Target: DUF7693 domain-containing protein from Pseudomonas, sequence MTRESLSSREVCQILRDLALGTRSIQRISRQASPGIDAGQIRVEVDGWVLNLCQDQGTLTRCESCIAADGRSATFADWHRYGTDPVELLSTWERAQVEGLLADPQSVEARAI
Starting binder, a nanobody numbered sequentially along the chain: EVQLVESGGGLVQAGGSLRLSCVASGIDVNRFNGAWYRQPPGNERDWVATIGARVIVYADSVKGRFTVSRDNAKNTLYLQMNSLEPEDTATYYCWDLWDEIWGQGTLVTVSS

Co-folded model of the target and the binder:
């Protein structure tokens, strides 16, 4: 481990930026695939990739994240020493993110 | 399935330049977001650079010497390496941010 750990506060800030609309989701996948378990939603935000866990529309935790600068961490890393990024969100912020994850038009537009 | 193939590695004198390529196949979009990592002999894999949807980020050790770019029409990422130093000797790997897939690597050896 030659790099600083990716903190839950840093990942939480990405989610807060989504809630405030200062960043947008560029790519989203809701289907299981290699690296994405059932019940996980993967999002790309400005070079960050987050795997988020959802239960019936409720965002429960951040399973893993790779930051734009190559640092990474998992729920196990954060939970051992603190709180995962989703638990750091306010109720309002979490509801905003949940709305974005459910809205098919929240993803940044692409050429057809 | 997504596959990544790196090329362009070789032996180069210190101060020289090389351009690495990473060609992706099986990608489902017109935008290849990825990262370059390198593994020096006997060491862990280190992050080099990331090119995302809106951001390009470099490790401090390569800023000003390395440039990452993308050709979406060819599903290819490039790493232009200038002013090479012996410590840049490593196997260079391409990483697909979204699919979380590694290439097989290309060896770069920088002689003094």
């Amino acid at each position: 481990m030659t790099r600083e750990s990716l903190s839950s506060r840093e990942v939480c800030q990405i989610l807060r930026d989504l809630a405030l609309g200062t960043r947008s989701i560029q790519r989203i996948s809701r289907q299981a695939s290699p690296g994405i378990d059932a019940g996980q939603i993967r999002v790309e935000v400005d070079g960050w990739v987050l795997n988020l866990c959802q239960d019936q529309g409720t965002l429960t935790r951040c399973e893993s994240c790779i930051a734009a600068d190559g640092r990474s961490a998992t729920f196990a890393d954060w939970h051992r020493y603190g709180t995962d990024p989703v638990e750091l969100l306010s109720t309002w912020e979490r509801a905003q993110v949940e709305g974005l994850l459910a809205d098919p038009q929240s993803v940044e537009a692409r050429a057809i | 399935e997504v596959q990544l193939v790196e090329s362009g590695g070789g032996l180069v004198q210190a101060g020289g330049s090389l351009r690495l390529s990473c060609v992706a196949s099986g990608i489902d979009v017109n935008r290849f977001n990825g990262a370059w990592y390198r593994q020096p002999p006997g060491n862990e894999r280190d992050w080099v650079a990331t090119i995302g949807a809106r951001v390009i980020v470099y490790a401090d050790s390569v800023k000003g010497r390395f440039t990452v770019s993308r050709d979406n029409a060819k599903n290819t990422l490039y790493l232009q390496m200038n002013s090479l130093e012996p410590e840049d000797t490593a196997t260079y790997y391409c990483w697909d941010l979204w699919d979380e897939i590694w290439g097989q690597g290309t060896l770069v050896t920088v002689s003094s």
The structures and the binding outcomes below were all computed, none measured, so each effect on binding is a prediction.

The first candidate carried W98Y, in CDR3. In the starting design W98 packed across the target's R27, I28, S29, R42, V43 and E44, and its backbone hydrogen-bonded to the target's R42. There was reason to expect that the edit made binding to the target much weaker, so W98 stayed. The model gave no reliable placement for Y98. Tyrosine keeps an aromatic ring but adds a hydroxyl, which may have suited this broad packing surface poorly.

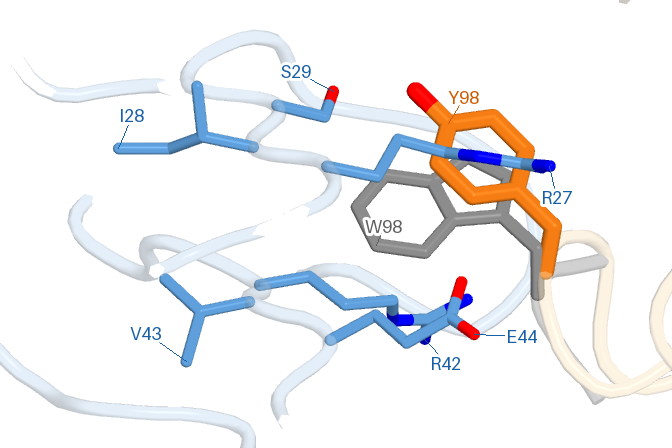
W98Y laid onto the earlier design's pose, with the old side chain in gray, the new one in orange and the target's R27, I28, S29, R42, V43 and E44 in blue. These views use one predicted model apiece and draw its polar contacts as dashes; the text counts only contacts that most of the models share.

The next candidate carried T50F, in CDR2. T50 packed on the target's A68, and its side chain hydrogen-bonded to that residue's backbone. T50F was likely a severe setback, by prediction, and T50 was kept. F50 had no dependable modelled position. Phenylalanine cannot make a side-chain hydrogen bond and is much bulkier, which probably explains the result.

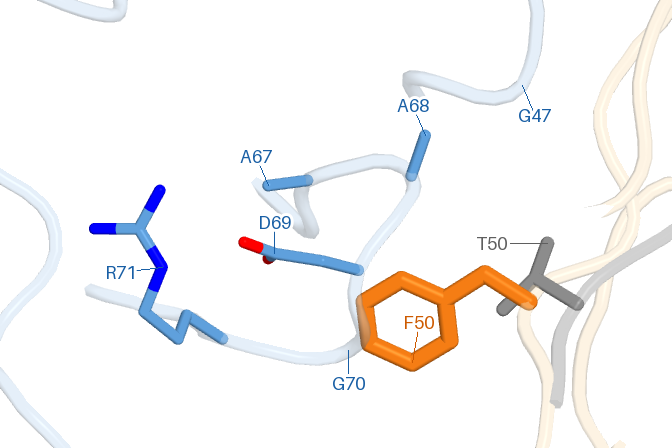
T50F laid onto the earlier design's pose, with the target's G47, A67, A68, D69, G70 and R71.

Three edits then came together: N33V in CDR1, with L97M and W98F in CDR3. N33 hydrogen-bonded to the target's E44 and packed on it, L97 made slight contact with the target's G47 and V49, and W98 held the broad surface described above. N33V/L97M/W98F on the target: probable impairment, of plain size, and the working design was unchanged. None of the new side chains was placed reliably, so the contacts could not show which edit was responsible.

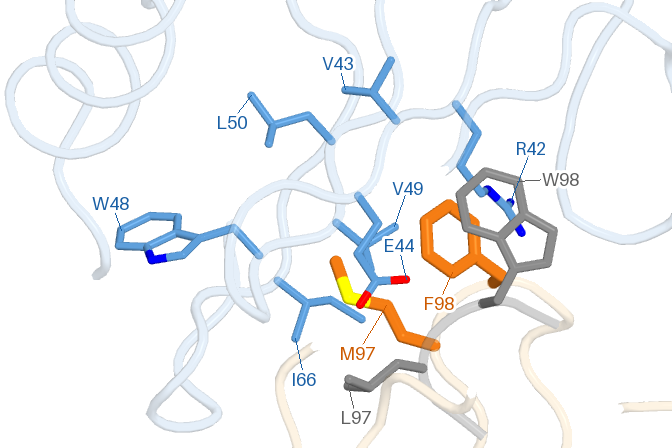
W98F and L97M laid onto the earlier design's pose, with the target's R42, V43, E44, W48, V49, L50 and I66.

The following candidate paired N33W with W98F, replacing the asparagine beside the target's E44 and the tryptophan on the R27 to E44 surface. Predicted binding strength for the N33W/W98F variant seemed lower than for the working design, which stood. Neither new residue had a trustworthy position. Tryptophan is far larger than asparagine, so crowding at position 33 was one possible cause, but the pair was not separated.

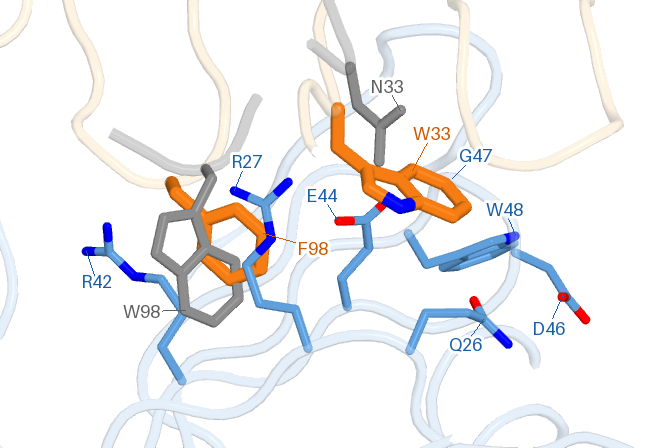
W98F and N33W laid onto the earlier design's pose, with the target's Q26, R27, R42, E44, D46, G47 and W48.

V29Q came next, in CDR1, where V29 packed on the target's R27. Once V29Q was introduced, the predicted interaction between binder and target persisted essentially unaltered, and V29 was retained. Q29 left R27 and lightly met the target's R110 instead. One small contact had been exchanged for another, which fits the flat result.

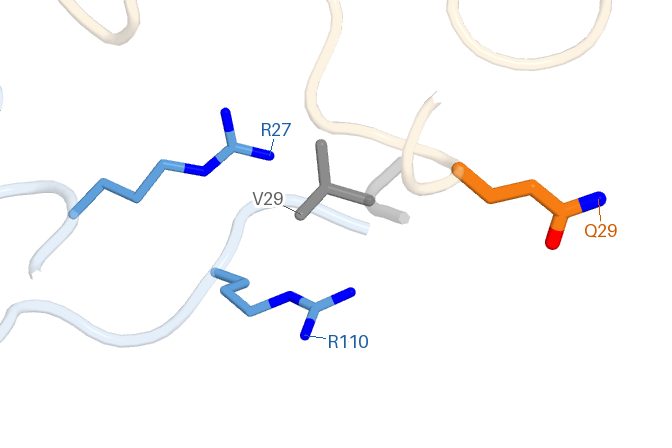
V29Q, with the target's R27 and R110.

The next candidate joined N33R in CDR1 to A53L in CDR2. N33 still bonded to and packed on the target's E44, while A53 packed on the target's Q26. Per the model, binding after N33R/A53L, relative to the working design, moved downward, and neither edit was carried forward. Both new side chains lacked a confident placement. Each is larger than the one it replaced, so a poor fit was plausible, though the two effects could not be told apart.

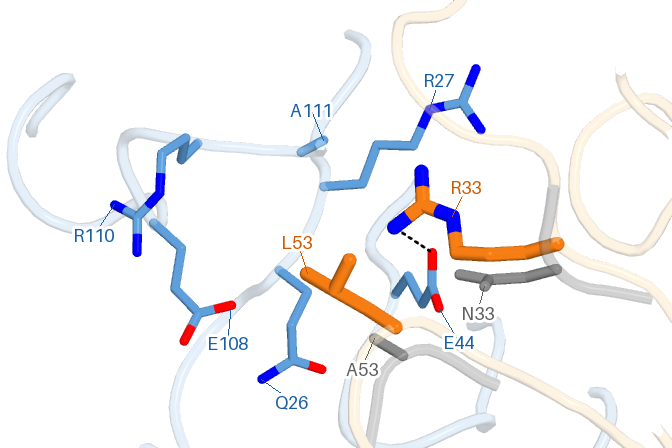
A53L and N33R, with the target's Q26, R27, E44, E108, R110 and A111.

L97Q was then tried alone in CDR3, where L97 only brushed the target's G47 and V49. There was reason to expect that L97Q made binding to the target much stronger, and the edit entered the working design. Q97 packed on the target's I66. Elsewhere, A53 gained a backbone-to-backbone hydrogen bond with the target's I112, and W98 added packing on the target's V49. A polar side chain may suit this spot better than leucine, but these contacts alone do not account for so large a gain.

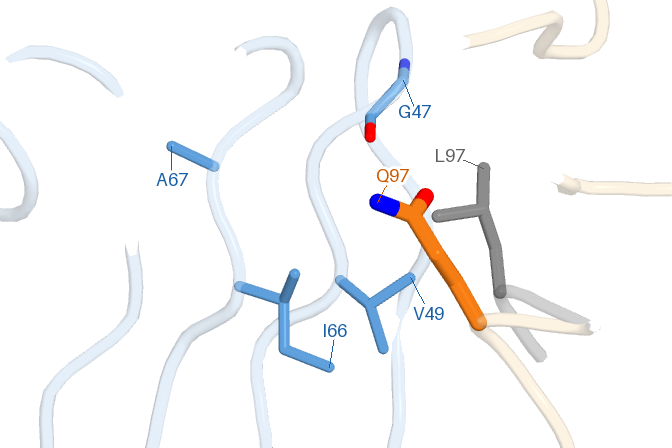
L97Q, with the target's G47, V49, I66 and A67.

Next came R31P, G52S and V55F together. R31's backbone hydrogen-bonded to the target's R27, although their like charges sat close; G52 lightly met the target's E44, G47 and I112; V55 packed on the target's D46. R31P/G52S/V55F was likely a setback, by prediction, and the working design stayed as it was. P31 packed on the target's A111, while S52 and F55 both packed on D46. Q97 gained a hydrogen bond to the backbone of the target's G47 and V29 packed on R27, but A53's backbone bond to E44, R54's packing on Q26 and W95's packing on I66 disappeared. Those losses may have outweighed the gains; no single edit could be blamed.

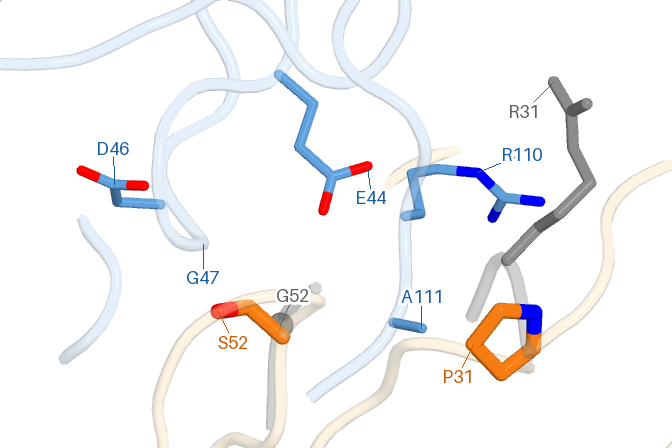
R31P and G52S, with the old binder laid onto the new pose and the target's E44, D46, G47, R110 and A111.

The next candidate combined G52S, A53S and W98F. G52 made only light contact; A53 packed on the target's Q26 and R110 and made backbone hydrogen bonds to E44 and I112; W98 packed on R27, I28, S29, R42, V43, E44 and V49. G52S/A53S/W98F on the target: probable improvement, and all three edits were carried forward. F98 kept every listed contact of W98, including the backbone bond to the target's R42. S53 retained only a light touch on Q26, and S52 stayed peripheral. Elsewhere, D99 formed a salt bridge with the target's R27, R54 packed on D46, and Q97 bonded to the backbone of G47. The new charge pairing may have helped, but the credit remained shared.

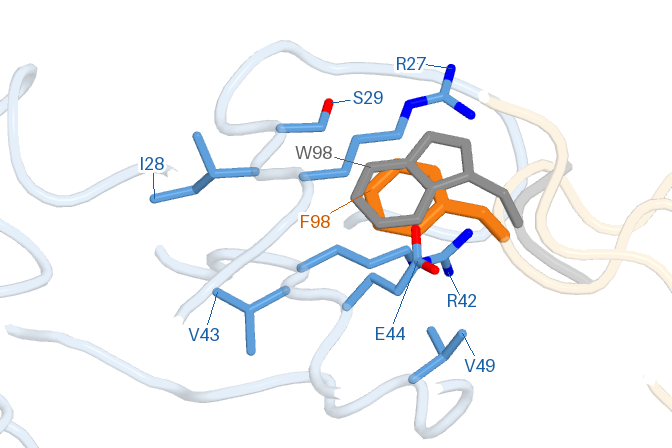
W98F, with the target's R27, I28, S29, R42, V43, E44 and V49.

D99N followed, at the CDR3 residue now paired with the target's R27. Predicted binding strength for the D99N variant seemed far lower than for the working design, so D99 stayed. N99 only grazed the target's P34 and R42. T50's packing on A68, R54's salt bridge with E108 and Q97's bond to the backbone of G47 also vanished. Asparagine is close to aspartate in size but has no negative charge, so loss of the pairing with R27 was the likely reason.

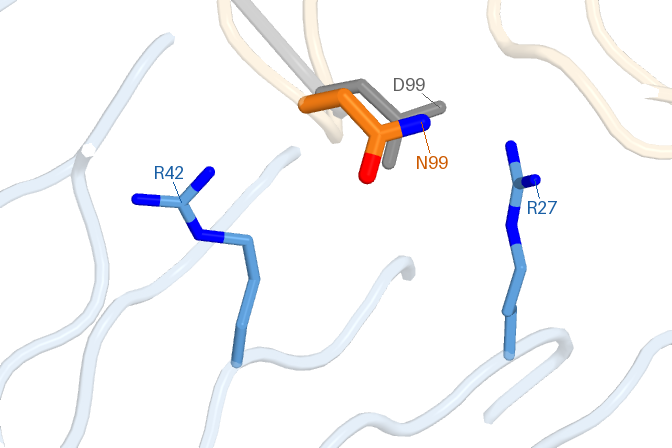
D99N, with the target's R27 and R42.

N33T returned to CDR1. N33 now packed on the target's E44 and G47, and its side chain hydrogen-bonded to the backbone of G47. Once N33T was introduced, the predicted interaction between binder and target strengthened, and T33 joined the working design. T33 hydrogen-bonded to E44 and packed on G47. The contacts were reshuffled rather than increased, so they do not clearly explain the gain.

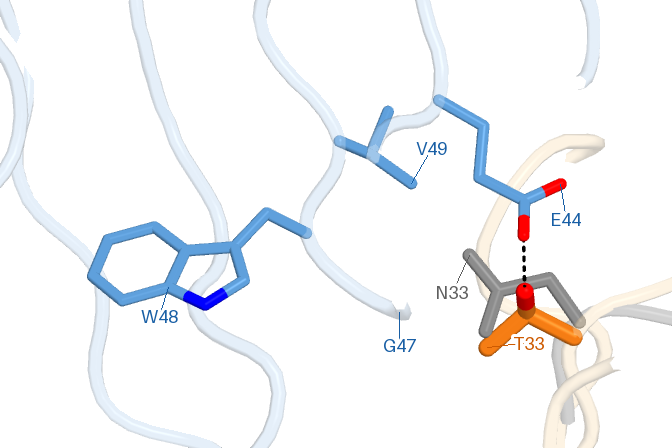
N33T, with the target's E44, G47, W48 and V49.

R31A removed a long charged side chain from CDR1. R31 packed on the target's A111 and hydrogen-bonded to its backbone. Per the model, binding after R31A, relative to the working design, moved neither up nor down, and R31 was retained. A31 kept only a faint contact with the target's R27. Losing R31's contacts may have been offset by removing a positive charge from a positively charged neighborhood.

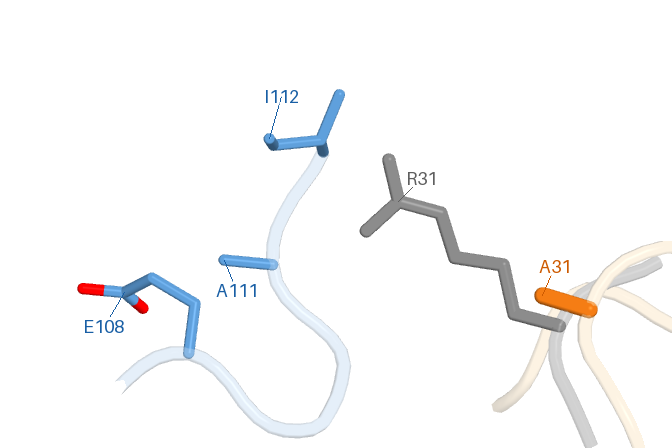
R31A, with the target's E108, A111 and I112.

D99A was tested next, on the residue forming the salt bridge with the target's R27. There was reason to expect that D99A made binding to the target much weaker, and D99 stayed in place. A99 had no reliable modelled position. Alanine can offer R27 no charge, which is consistent with the result for asparagine.

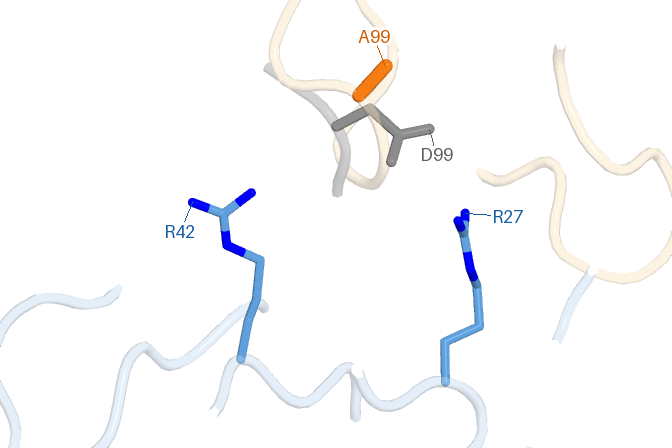
D99A laid onto the earlier design's pose, with the target's R27 and R42.

F32M and T33V were then made together in CDR1. F32 just reached the target's R27, while T33 hydrogen-bonded to E44 and packed on G47. F32M/T33V was likely an improvement, by prediction, and both edits were carried forward. V33 packed on the target's E44 and G47, M32 held no lasting contact, and R31 stopped packing on A111. A compact, less polar residue may suit position 33, but the share owed to M32 is unknown.

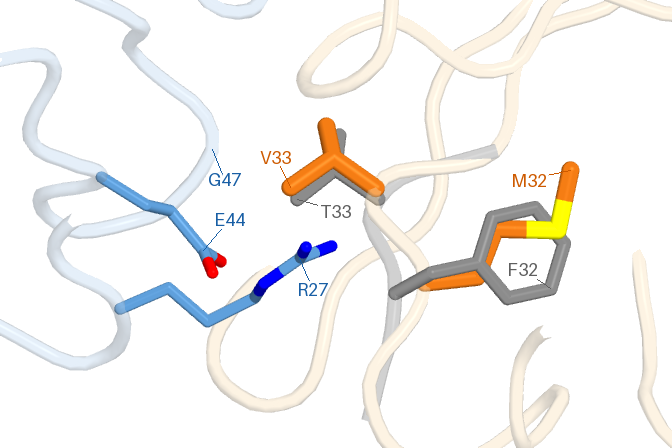
T33V and F32M, with the target's R27, E44 and G47.

The next candidate carried R31D, Q97K and D99Q. R31 sat near the like-charged R27 of the target; Q97 packed on V49 and I66 and hydrogen-bonded to the backbones of G47 and A67; D99 held its salt bridge with R27. R31D/Q97K/D99Q on the target: probable impairment, and a large one, so the working design was unchanged. D31's backbone bonded to R27, K97 kept its backbone bonds and added one to A68 while losing V49, and Q99 merely brushed R42. V33 gained packing on V49, but R54 no longer packed on D46, nor V57 on D69. The missing negative charge at position 99 was a likely contributor, given the two single edits there; the other two remain unresolved.

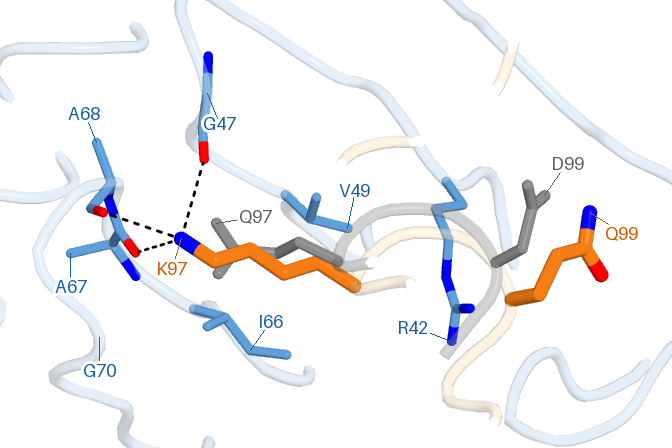
Q97K and D99Q, with the target's R42, G47, V49, I66, A67, A68 and G70.

F98L/E100M changed two more CDR3 residues. F98 covered the target's R27, I28, S29, R42, V43, E44 and V49, and E100 packed on R42 and formed a salt bridge with it. Predicted binding strength for the F98L/E100M variant seemed lower than for the working design, and neither edit was kept. L98 preserved the backbone bond to R42 but lost I28, V43 and E44. M100 packed on I36 and R42 without the salt bridge. R54's bond to S24 and Q97's bond to the backbone of A67 were also gone. Loss of the aromatic ring and of the negative charge may both have mattered.

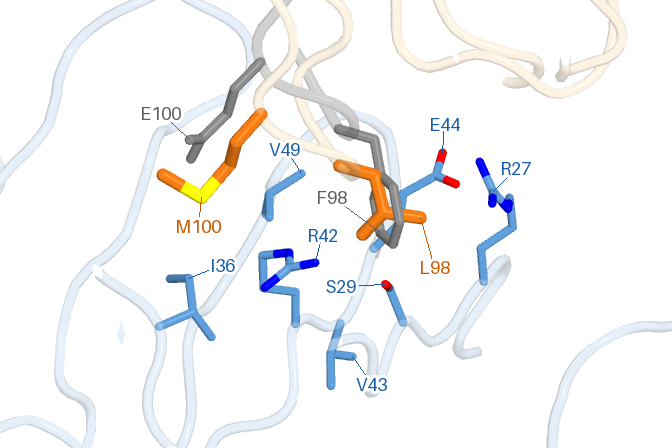
F98L and E100M, with the target's R27, S29, I36, R42, V43, E44 and V49.

R31A, T50D and R54V were combined next. R31 sat near the target's R27; T50's side chain bonded to the backbone of A68; R54 hydrogen-bonded to S24, packed on Q26 and D46, and formed salt bridges with D46 and E108. Once R31A/T50D/R54V was introduced, the predicted interaction between binder and target weakened sharply, and the working design stood. None of the replacements was placed with confidence. Valine cannot supply R54's positive charge, a plausible part of the loss, but T50D was never separated from it.

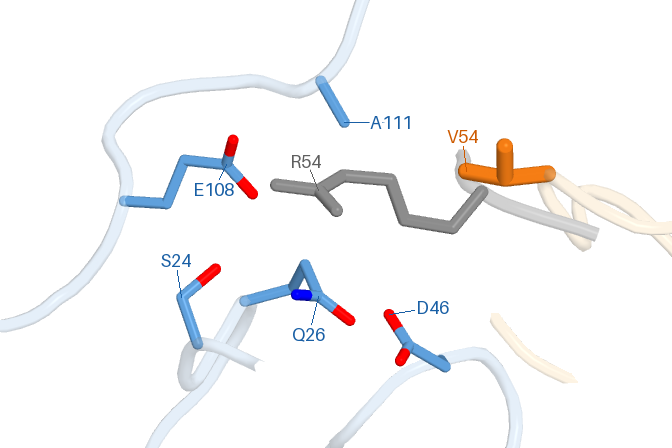
R54V laid onto the earlier design's pose, with the target's S24, Q26, D46, E108 and A111.

R54K tested the same CDR2 position alone, against R54's contacts with the target's S24, Q26, D46 and E108. Per the model, binding after R54K, relative to the working design, moved neither up nor down to any real extent, and R54 was retained. K54 still packed on Q26 and D46 and kept the salt bridge with E108, though it lost the one with D46 and the bond to S24. Keeping the positive charge probably preserved most of what mattered.

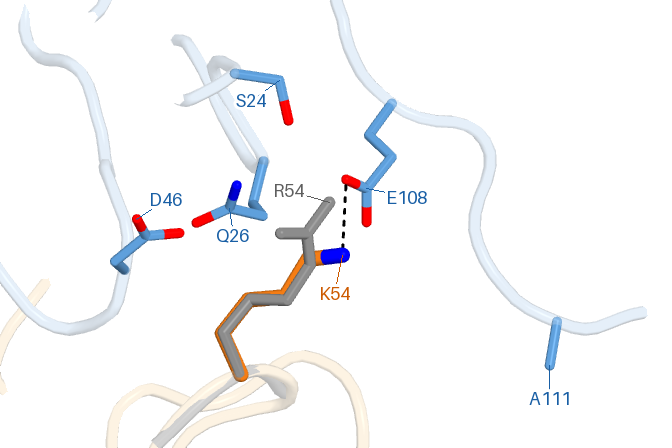
R54K, with the target's S24, Q26, D46, E108 and A111.

N30S changed a CDR1 residue that only skimmed the target's I112. There was reason to expect that N30S made binding to the target neither stronger nor weaker, and N30 stayed. S30 had no lasting contact with the target. So little was touched beforehand that there was little to lose.

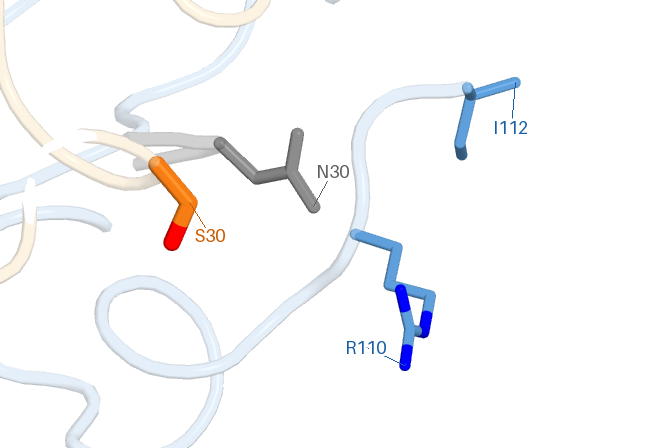
N30S, with the target's R110 and I112.

The overall best was therefore the design that took in L97Q, then G52S/A53S/W98F, then N33T, then F32M/T33V. Its binding was predicted to be far stronger than the starting design's.
Final design: EVQLVESGGGLVQAGGSLRLSCVASGIDVNRMVGAWYRQPPGNERDWVATISSRVIVYADSVKGRFTVSRDNAKNTLYLQMNSLEPEDTATYYCWDQFDEIWGQGTLVTVSS

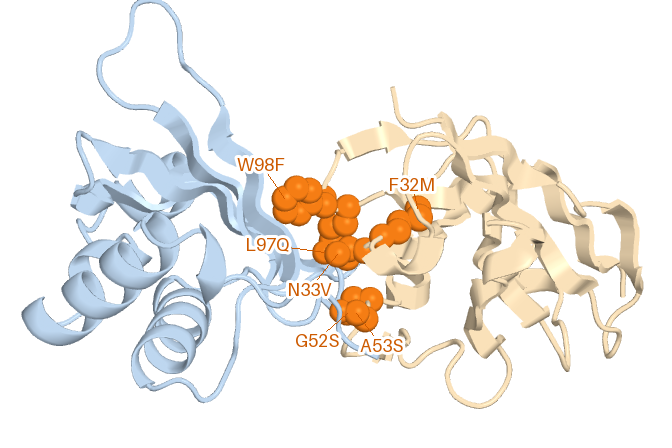
The whole final complex, with the target in pale blue, the binder in pale orange and the side chains that differ from the start as orange spheres.

For this target, the predictions favor a negatively charged D99 facing the target's R27 most clearly: asparagine and alanine each failed there alone. Position 98 wants a broad aromatic side chain without a hydroxyl. Tryptophan and phenylalanine both served, tyrosine did poorly, and leucine fell short alongside E100M. E100, paired with the target's R42, is worth keeping, though it was never tested alone.

Position 97 favors glutamine over leucine; lysine was tried only in company. At position 33, threonine improved on asparagine, and valine did well together with F32M, so a small side chain looks suitable, while tryptophan and arginine appeared only in weaker combinations. T50 should keep its small, hydrogen-bonding side chain near the target's A68, and phenylalanine should be avoided. Position 54 wants a positive charge near the target's D46 and E108, from arginine or lysine. Positions 29, 30 and 31 tolerated single changes and offer less leverage. W47, V55 and V57 also pack on the target in the final model, but no edit tested any of them alone.